Target, a MarR family DNA-binding transcriptional regulator from Gammaproteobacteria: MEKRLFFLLNMSQHRLYKHVDQRSEKDLGVTIKQLAALYLLAKNEGCQLKAMCDGLGLNNSAVTGLTQRLEKNALIRREACSIDRRASQLYLTEKGQSKIEAAAPLLQEMNEAIQGEFSDEEITIVTRFLNHLMERF

Starting binder, a nanobody (VHH) of 119 residues: QVQLVESGGGLVQAGGSLRLSCGASGTIFKFFLMGWYRQASGKQRELVASIRLSGTTYYADSVKGRFTISRDNAKNTVYLQMNSLKPEDTAVYYCKAISVEFLGAEEYWGQGTQVTVSS

The predicted pose of the binder on its target:
């Protein structure tokens, strides 16, 4: 039984992320990174690319590619700033909104699958530990 | 616990007006999307109107020009002003809200409020 916490956290996240990403692409036609971008934009419509970089923890090149793919798939749109034509503001399309709505039951199903056969008491300990990590680092 | 509570339903004559309200309790976050659905007896629930946190609105064709959706983000409250009501608008009206977080979303529904439009 593996007992190294850093290894367990890293490898379990990697495997879970890959699984959920495959389900998201199959069922919704979007990757998890695309979905995360849509969620961030849903909370910040009218934002510029920099806000997407900051919120996603990704560099400019990665976010540029991600937003270009979202735009190609008609999930977002851009409007040039009339004051600074080099700046663009990002907005959701109706299709992008529909993806956000459709993703909720998928993500709920995945959360239930993570708990699996573990009791609510056991999960409470796990969630307390994970929240501690999120606050400490 | 997040709870949505509708109010403002009732009986009204055709051509009249009603204003529905839906307030949220049990949360400090703001919803990405709030809206109203309705279900007439024997029919499927249908979207009437919705409004994003940004203010972007949507209206079903059957209510365009007669209904106005608005929201007060500070109070986490959505309103539906219904004018020029028709008997066809008779239904139970449900409030819906969607919250989003990084890699998470939750959908919430109210209990519904009856709107009856008499001839």

The site is mostly helical. Target I32, L35, A36 and Y39 form a hydrophobic stretch that leads to A42, K43 and the loop residue E45. Alongside lie the target's strand residue L92, loop residue T93 and a helix bearing Q97, I100, E101, A104 and Q108. At the start, the binder's CDR1 sets F32 among target A42, L92, Q97 and I100, CDR2 reaches target E45, and CDR3 runs along the hydrophobic stretch.

Residues are numbered sequentially along each chain, not by an antibody scheme. All structures and binding effects here are inferred by computation, and none has been observed experimentally. Each mutant is made from the template, meaning the best design so far, and compared with it. Substitutions are always in the binder.

## Mutant 1: E101D+G104V

The E101D+G104V pair is predicted to enhance affinity for the target greatly. Both positions are in CDR3. D101 keeps the salt bridge to target K43 with a shorter side chain, and V104, like the glycine, only grazes target Y39 and L107. The new contact is next door, where binder L103 now rests on target L35. Valine allows fewer backbone conformations than glycine and may steady the loop, though neither substitution is tested alone. This mutant becomes the template.

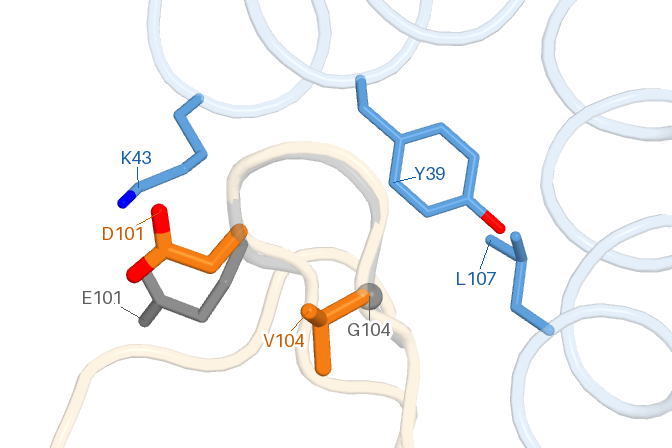
E101D+G104V near target Y39, K43 and L107, with old side chains gray, new ones orange and target residues blue. The close-ups each come from a single predicted structure, whose polar contacts are dashed; some don't hold up in repeat predictions, and the text doesn't count them.

## Mutant 2: R52V+I98N+A105L

The R52V+I98N+A105L variant is predicted to bind much less strongly, and it cannot be placed reliably on the target. In the template, R52 of CDR2 forms a salt bridge with target E45 and hydrogen bonds to Q97 and the backbone of L92 and T93. A valine side chain can make none of these. In CDR3, I98 lies against target E101 and A105 against target Y39 and A104, so a polar asparagine and a bulkier leucine could also do harm.

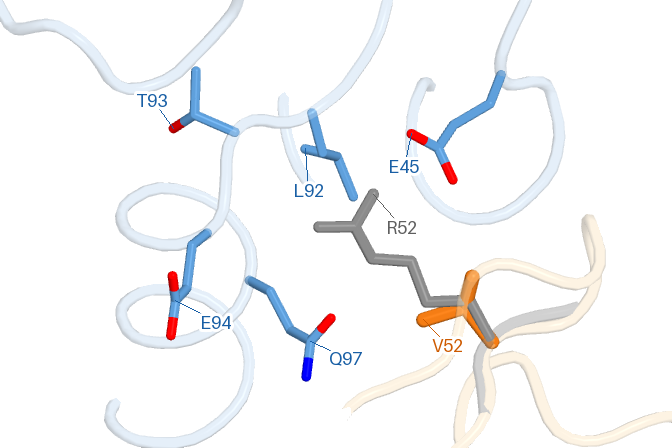
R52V laid onto the template's pose, with target E45, L92, T93, E94 and Q97.

## Mutant 3: V104S+A105G

The modelled binding of V104S+A105G falls far short of the template's. S104 gains a backbone hydrogen bond to target N111, but G105 only brushes target Y39 and A104, where the alanine's methyl group sat snugly. Binder L103 also loses target L35. Less nonpolar contact and a floppier CDR3 may together outweigh the added bond.

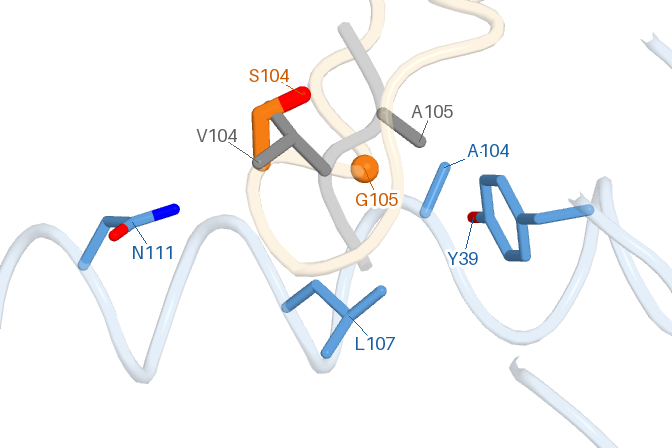
V104S+A105G with target Y39, A104, L107 and N111.

## Mutant 4: V104M

The V104M substitution sharply reduces predicted affinity. The methionine reaches target N111, whereas the valine only skimmed target Y39 and L107, and binder L103 again parts from target L35. This single change suggests that position 104 matters more for how it presents its neighbor than for what it touches itself.

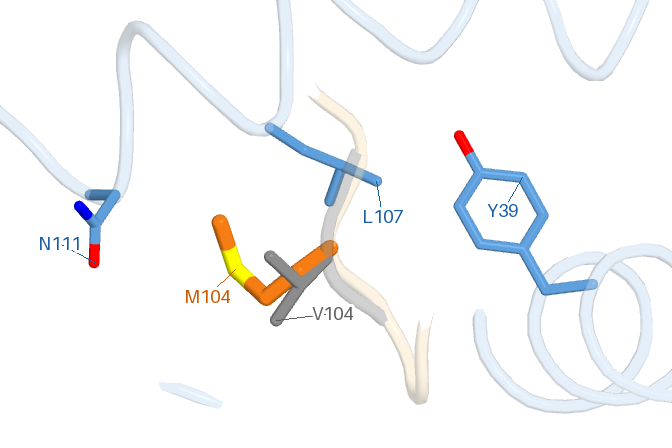
V104M with target Y39, L107 and N111.

## Mutant 5: T57A

The T57A variant is expected to bind about as strongly as the template. Neither threonine nor alanine at this CDR2 position makes lasting contact with the target. Binder R52 loses its hydrogen bond to the backbone of target T93, at no evident cost. The template keeps T57.

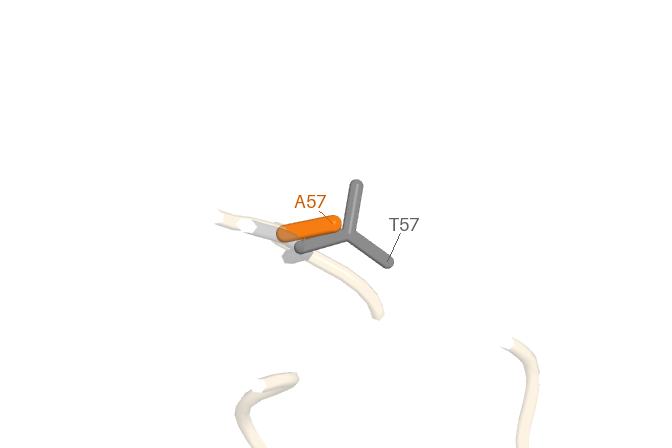
T57A, with no target residue close enough to be drawn.

## Mutant 6: S54D+L103P+E106T

In the prediction, S54D+L103P+E106T underperforms the template by a wide margin. S54 of CDR2 hydrogen bonds to target E45, and aspartate puts a like charge beside that glutamate instead. P103 gives up the leucine's hold on target I32, L35 and A36 and just grazes L107. Binder F102 picks up target I32, L35 and Y39, evidently without making up the loss, and R52 loses its bond to target T93. Position 106 has no steady contact before or after, so charge repulsion and the missing leucine are the likelier causes.

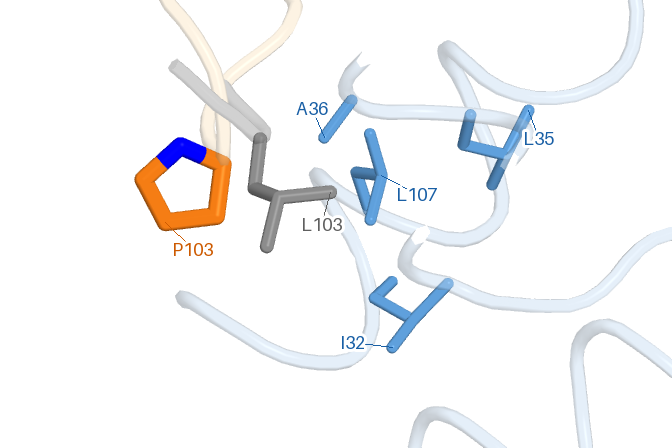
L103P with target I32, L35, A36 and L107.

## Mutant 7: I98L

The I98L substitution enhances computed affinity. Both isomers lie against target E101, so the contacts do not explain the gain. Leucine branches farther from the backbone and may fit the helix surface more comfortably. L98 joins the template.

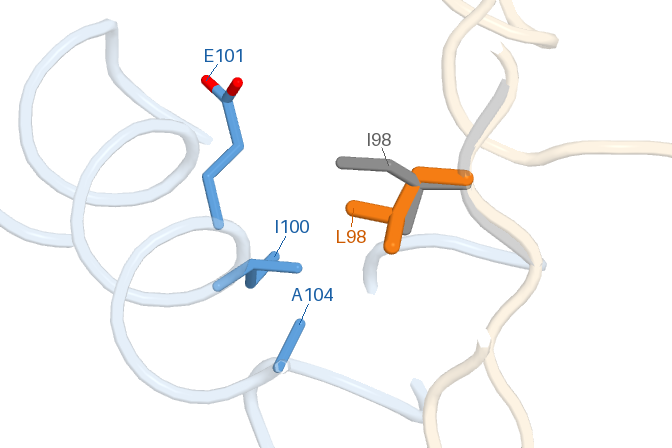
I98L with target I100, E101 and A104.

## Mutant 8: S50D+D101N+A105F

The S50D+D101N+A105F variant is predicted to bind far less strongly, and no dependable pose emerges. S50 of CDR2 lightly touches target Q97, so aspartate would add negative charge near an already acidic patch. N101 lacks the charge for the salt bridge to target K43. F105 asks for a ring's worth of room where a methyl group meets target Y39 and A104. Any of these could be responsible.

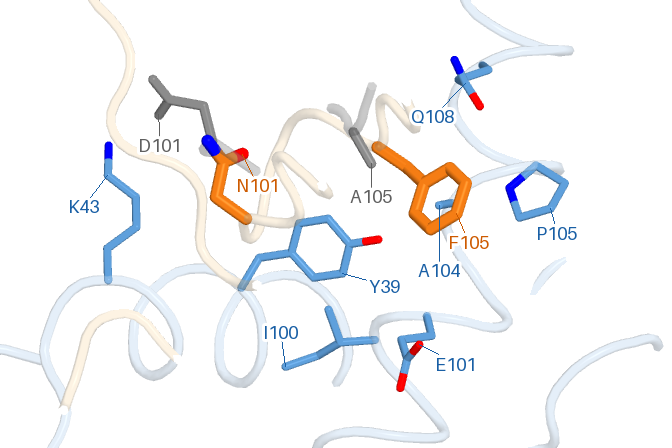
D101N+A105F laid onto the template's pose, with target Y39, K43, I100, E101, A104, P105 and Q108.

## Mutant 9: F102Y

The predicted binding of F102Y parallels the template's. Either CDR3 ring rests on target A36, and the added hydroxyl finds no hydrogen-bond partner on the target. Binder R52 sits more closely against target E45, with no clear benefit. The substitution is not carried forward from this mutant.

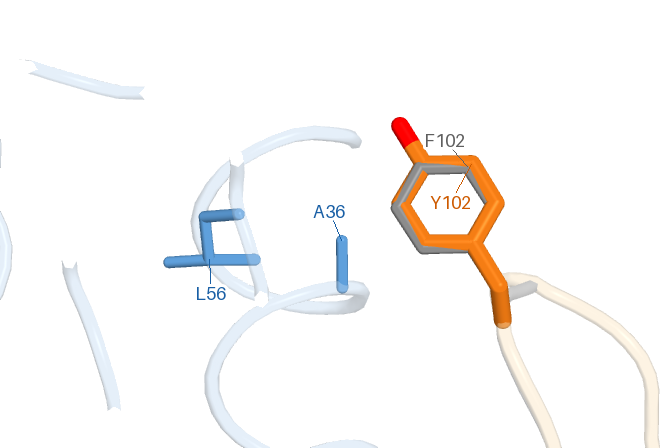
F102Y with target A36 and L56.

## Mutant 10: F32Y+D101Y+V104M

Together, F32Y+D101Y+V104M greatly reduce predicted affinity and leave the binding mode uncertain. F32 occupies the largely nonpolar pocket of target A42, L92, Q97 and I100, which may have no place for a hydroxyl. Y101 cannot form the salt bridge to target K43. Since V104M is already very unfavorable alone, this mutant says little about either tyrosine.

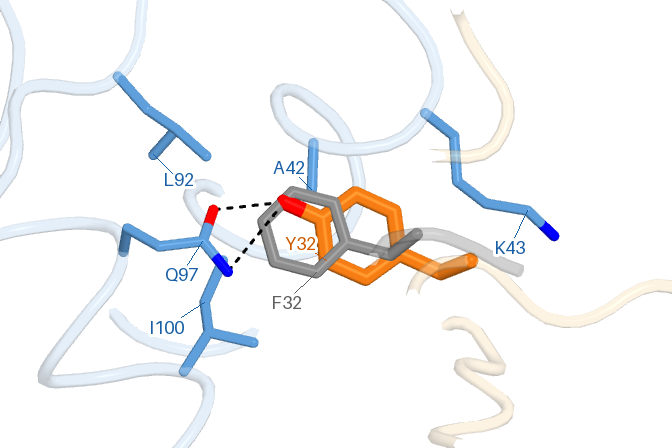
F32Y with target A42, K43, L92, Q97 and I100.

## Mutant 11: S54P+V104I

The S54P+V104I variant is expected to bind much more weakly. Proline has no hydroxyl and loses the serine's hydrogen bond to target E45, while I104 makes only glancing contact with target Y39, L107 and N111. Elsewhere, binder Y37 and S50 gain hydrogen bonds to target E101 and Q97, respectively, and binder Y58 meets target E94. However, binder R52 loses its bond to target T93 and V100 leaves target K43. Such scattered changes suggest that the nanobody has shifted into a poorer fit.

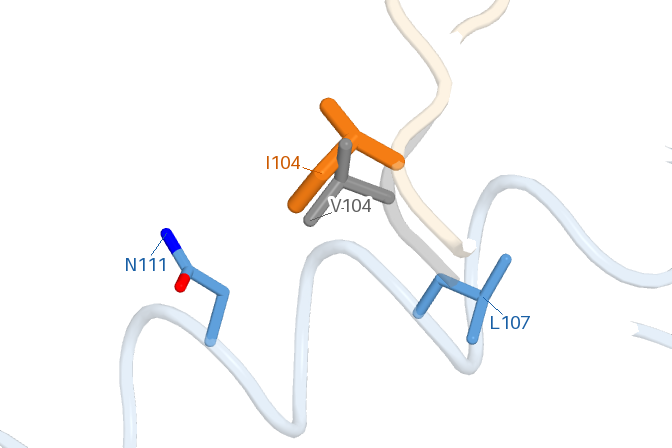
V104I with target L107 and N111.

## Mutant 12: F32D+K96R

The computed binding of F32D+K96R lies far below the template's, and the complex cannot be modelled with confidence. Aspartate takes the ring out of the pocket at target A42, L92 and I100 and offers a charge in its place. R96 in CDR3 could in principle keep the lysine's salt bridge to target E101. That makes F32D the stronger suspect, although it is not isolated.

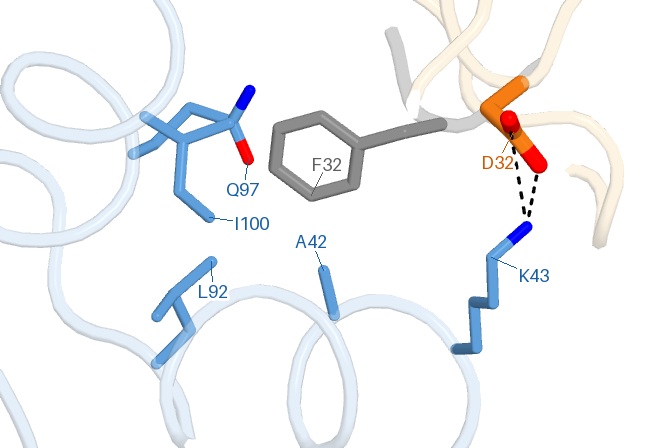
F32D with target A42, K43, L92, Q97 and I100.

## Mutant 13: V100T

The V100T substitution is predicted to reduce affinity. V100 of CDR3 nestles against target Y39 and K43, while threonine keeps only Y39. The two side chains have nearly the same shape, so the cost probably comes from replacing a methyl group with a hydroxyl. A lysine's long carbon stem can serve as hydrophobic surface, and that of target K43 seems to do so here.

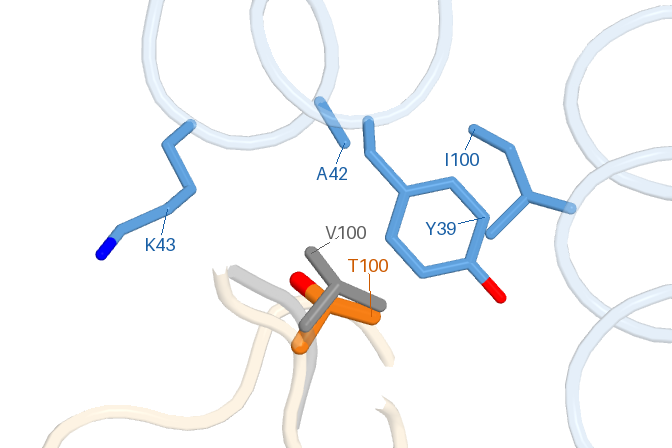
V100T with target Y39, A42, K43 and I100.

## Mutant 14: F29E+F102Y+E107Y

The F29E+F102Y+E107Y variant is expected to bind more strongly. In CDR1, F29 has no steady contact, whereas E29 comes just within reach of the oppositely charged target K43. Y102 stays on target A36. At the end of CDR3, E107 only brushed target Q108, but Y107 lies against target A104. The loop also engages more of that helix: binder L103 adds contact with target L107 and a backbone hydrogen bond to N111, and binder A105 gains a backbone hydrogen bond to target Q108.

F102Y is neutral alone, which points to the other substitutions or to the combination. All three enter the template.

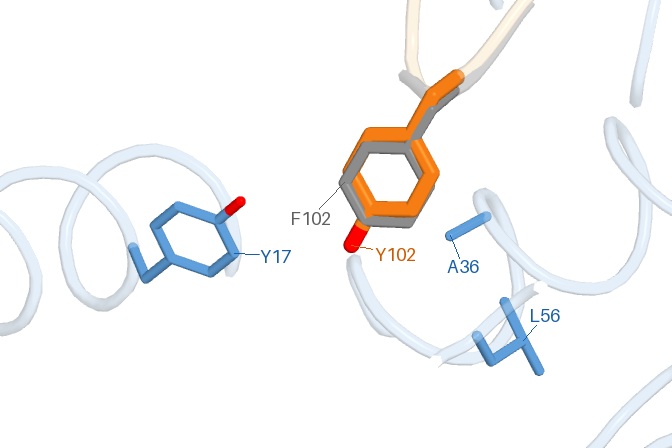
F102Y with target Y17, A36 and L56.

## Mutant 15: F32L+Y58W+A105D

Predicted binding of F32L+Y58W+A105D trails the template badly, with no trustworthy pose. Leucine is nonpolar but may underfill the pocket that F32 occupies between target A42, L92, Q97 and I100. D105 brings a charge to the close contact with target Y39 and A104, and could disturb the backbone bond to Q108. Y58 in CDR2 has no steady target contact to lose, so suspicion falls mainly on the other two changes.

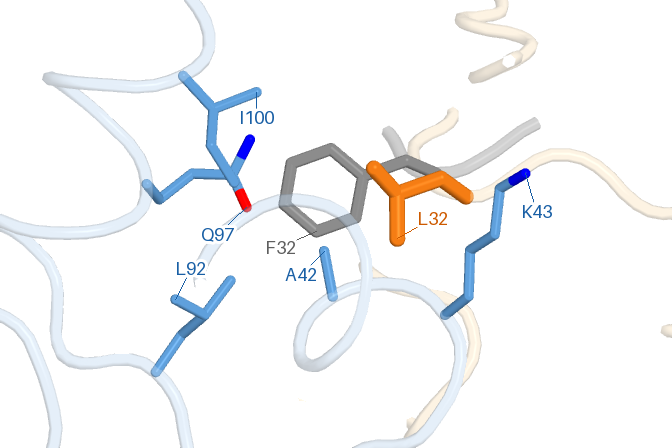
F32L with target A42, K43, L92, Q97 and I100.

## Mutant 16: S50H+R52K+Y58R

The S50H+R52K+Y58R combination strongly reduces modelled affinity. K52 still lies against target Q97, but the arginine's salt bridge to target E45 and its hydrogen bonds to L92, T93 and Q97 are gone. Binder S54 loses target E45 as well, and binder L33 loses target Q97. H50 grazes target E101 instead of Q97, and R58 makes no lasting contact. Positive charge alone seems insufficient at position 52, where arginine's flat guanidinium group can serve several partners at once, although the bulkier H50 may share the blame.

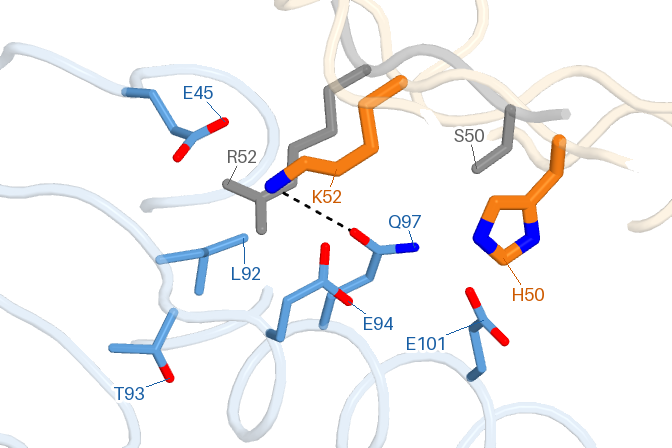
S50H+R52K with target E45, L92, T93, E94, Q97 and E101.

## Mutant 17: L98I

The L98I variant is predicted to bind less strongly. Contact with target E101 persists, so again the contacts offer no explanation. This reversal agrees with mutant 7: leucine is preferred to isoleucine in both backgrounds, presumably for its shape.

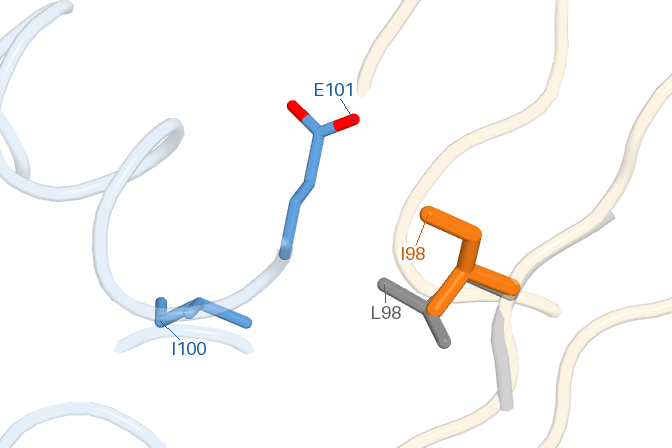
L98I with target I100 and E101.

## Mutant 18: L33I+L98I+Y102F

The L33I+L98I+Y102F variant is predicted to underperform the template severely. Each new side chain keeps its partners on the target: I33 in CDR1 meets Q97 and E101, I98 meets E101, and F102 meets A36. Yet the backbone hydrogen bonds from binder L103 and A105 to target N111 and Q108 disappear. The drop exceeds that of L98I alone, so L33I, Y102F or both probably add to it, perhaps by changing how CDR3 sits.

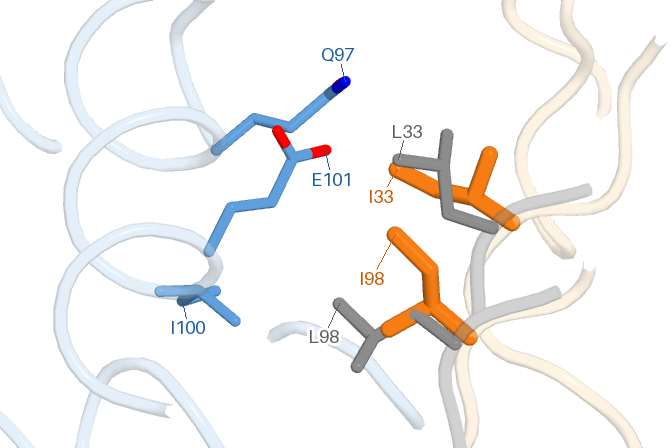
L33I+L98I with target Q97, I100 and E101.

## The final design

The best design overall is mutant 14, which carries F29E+I98L+E101D+F102Y+G104V+E107Y relative to the start. It is predicted to bind far more strongly than the starting nanobody, and its interface is modelled with confidence.

Final sequence: QVQLVESGGGLVQAGGSLRLSCGASGTIEKFFLMGWYRQASGKQRELVASIRLSGTTYYADSVKGRFTISRDNAKNTVYLQMNSLKPEDTAVYYCKALSVDYLVAEYYWGQGTQVTVSS

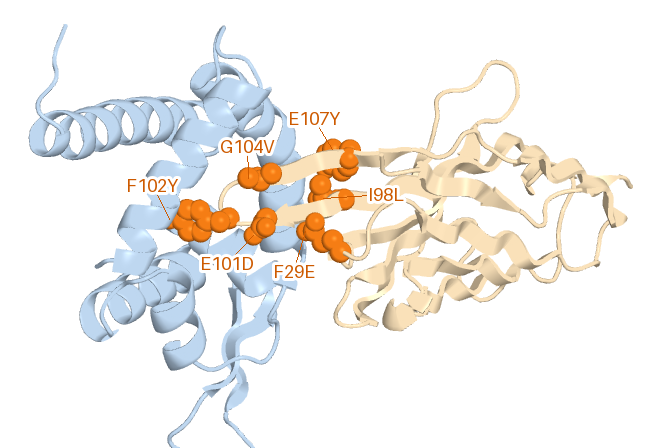
The whole final complex, with the target pale blue, the binder pale orange and side chains that differ from the start shown as orange spheres.

## What the target wants

In CDR1 and CDR2, the predictions favor phenylalanine at binder position 32 for the pocket of target A42, L92, Q97 and I100, and leucine at 33 against target Q97 and E101. They favor arginine at 52 and serine at 54, both bonding to target E45, with the arginine also reaching the L92 and T93 backbone. These positions are changed only in combinations, so the case for each rests partly on its contacts.

In CDR3, they favor close nonpolar contact: leucine at 98 against target E101, valine at 100 against target Y39 and K43, either phenylalanine or tyrosine at 102 over target A36, and leucine at 103 across target I32, L35, A36 and L107. Valine at 104 appears to support that leucine, and alanine at 105 fits against target Y39 and A104. The best design also has Y107 on target A104 and backbone bonds to target Q108 and N111. It retains acidic residues at 29 and 101, though neither forms a steady salt bridge to target K43 in the final model.

Single substitutions argue against isoleucine at 98, threonine at 100 and methionine at 104. Combinations also caution against an acid beside target E45, proline at 54 or 103, replacing F32 or R52, and glycine, bulk or charge at 105. New contacts do not improve predicted binding when they come at the expense of these anchors.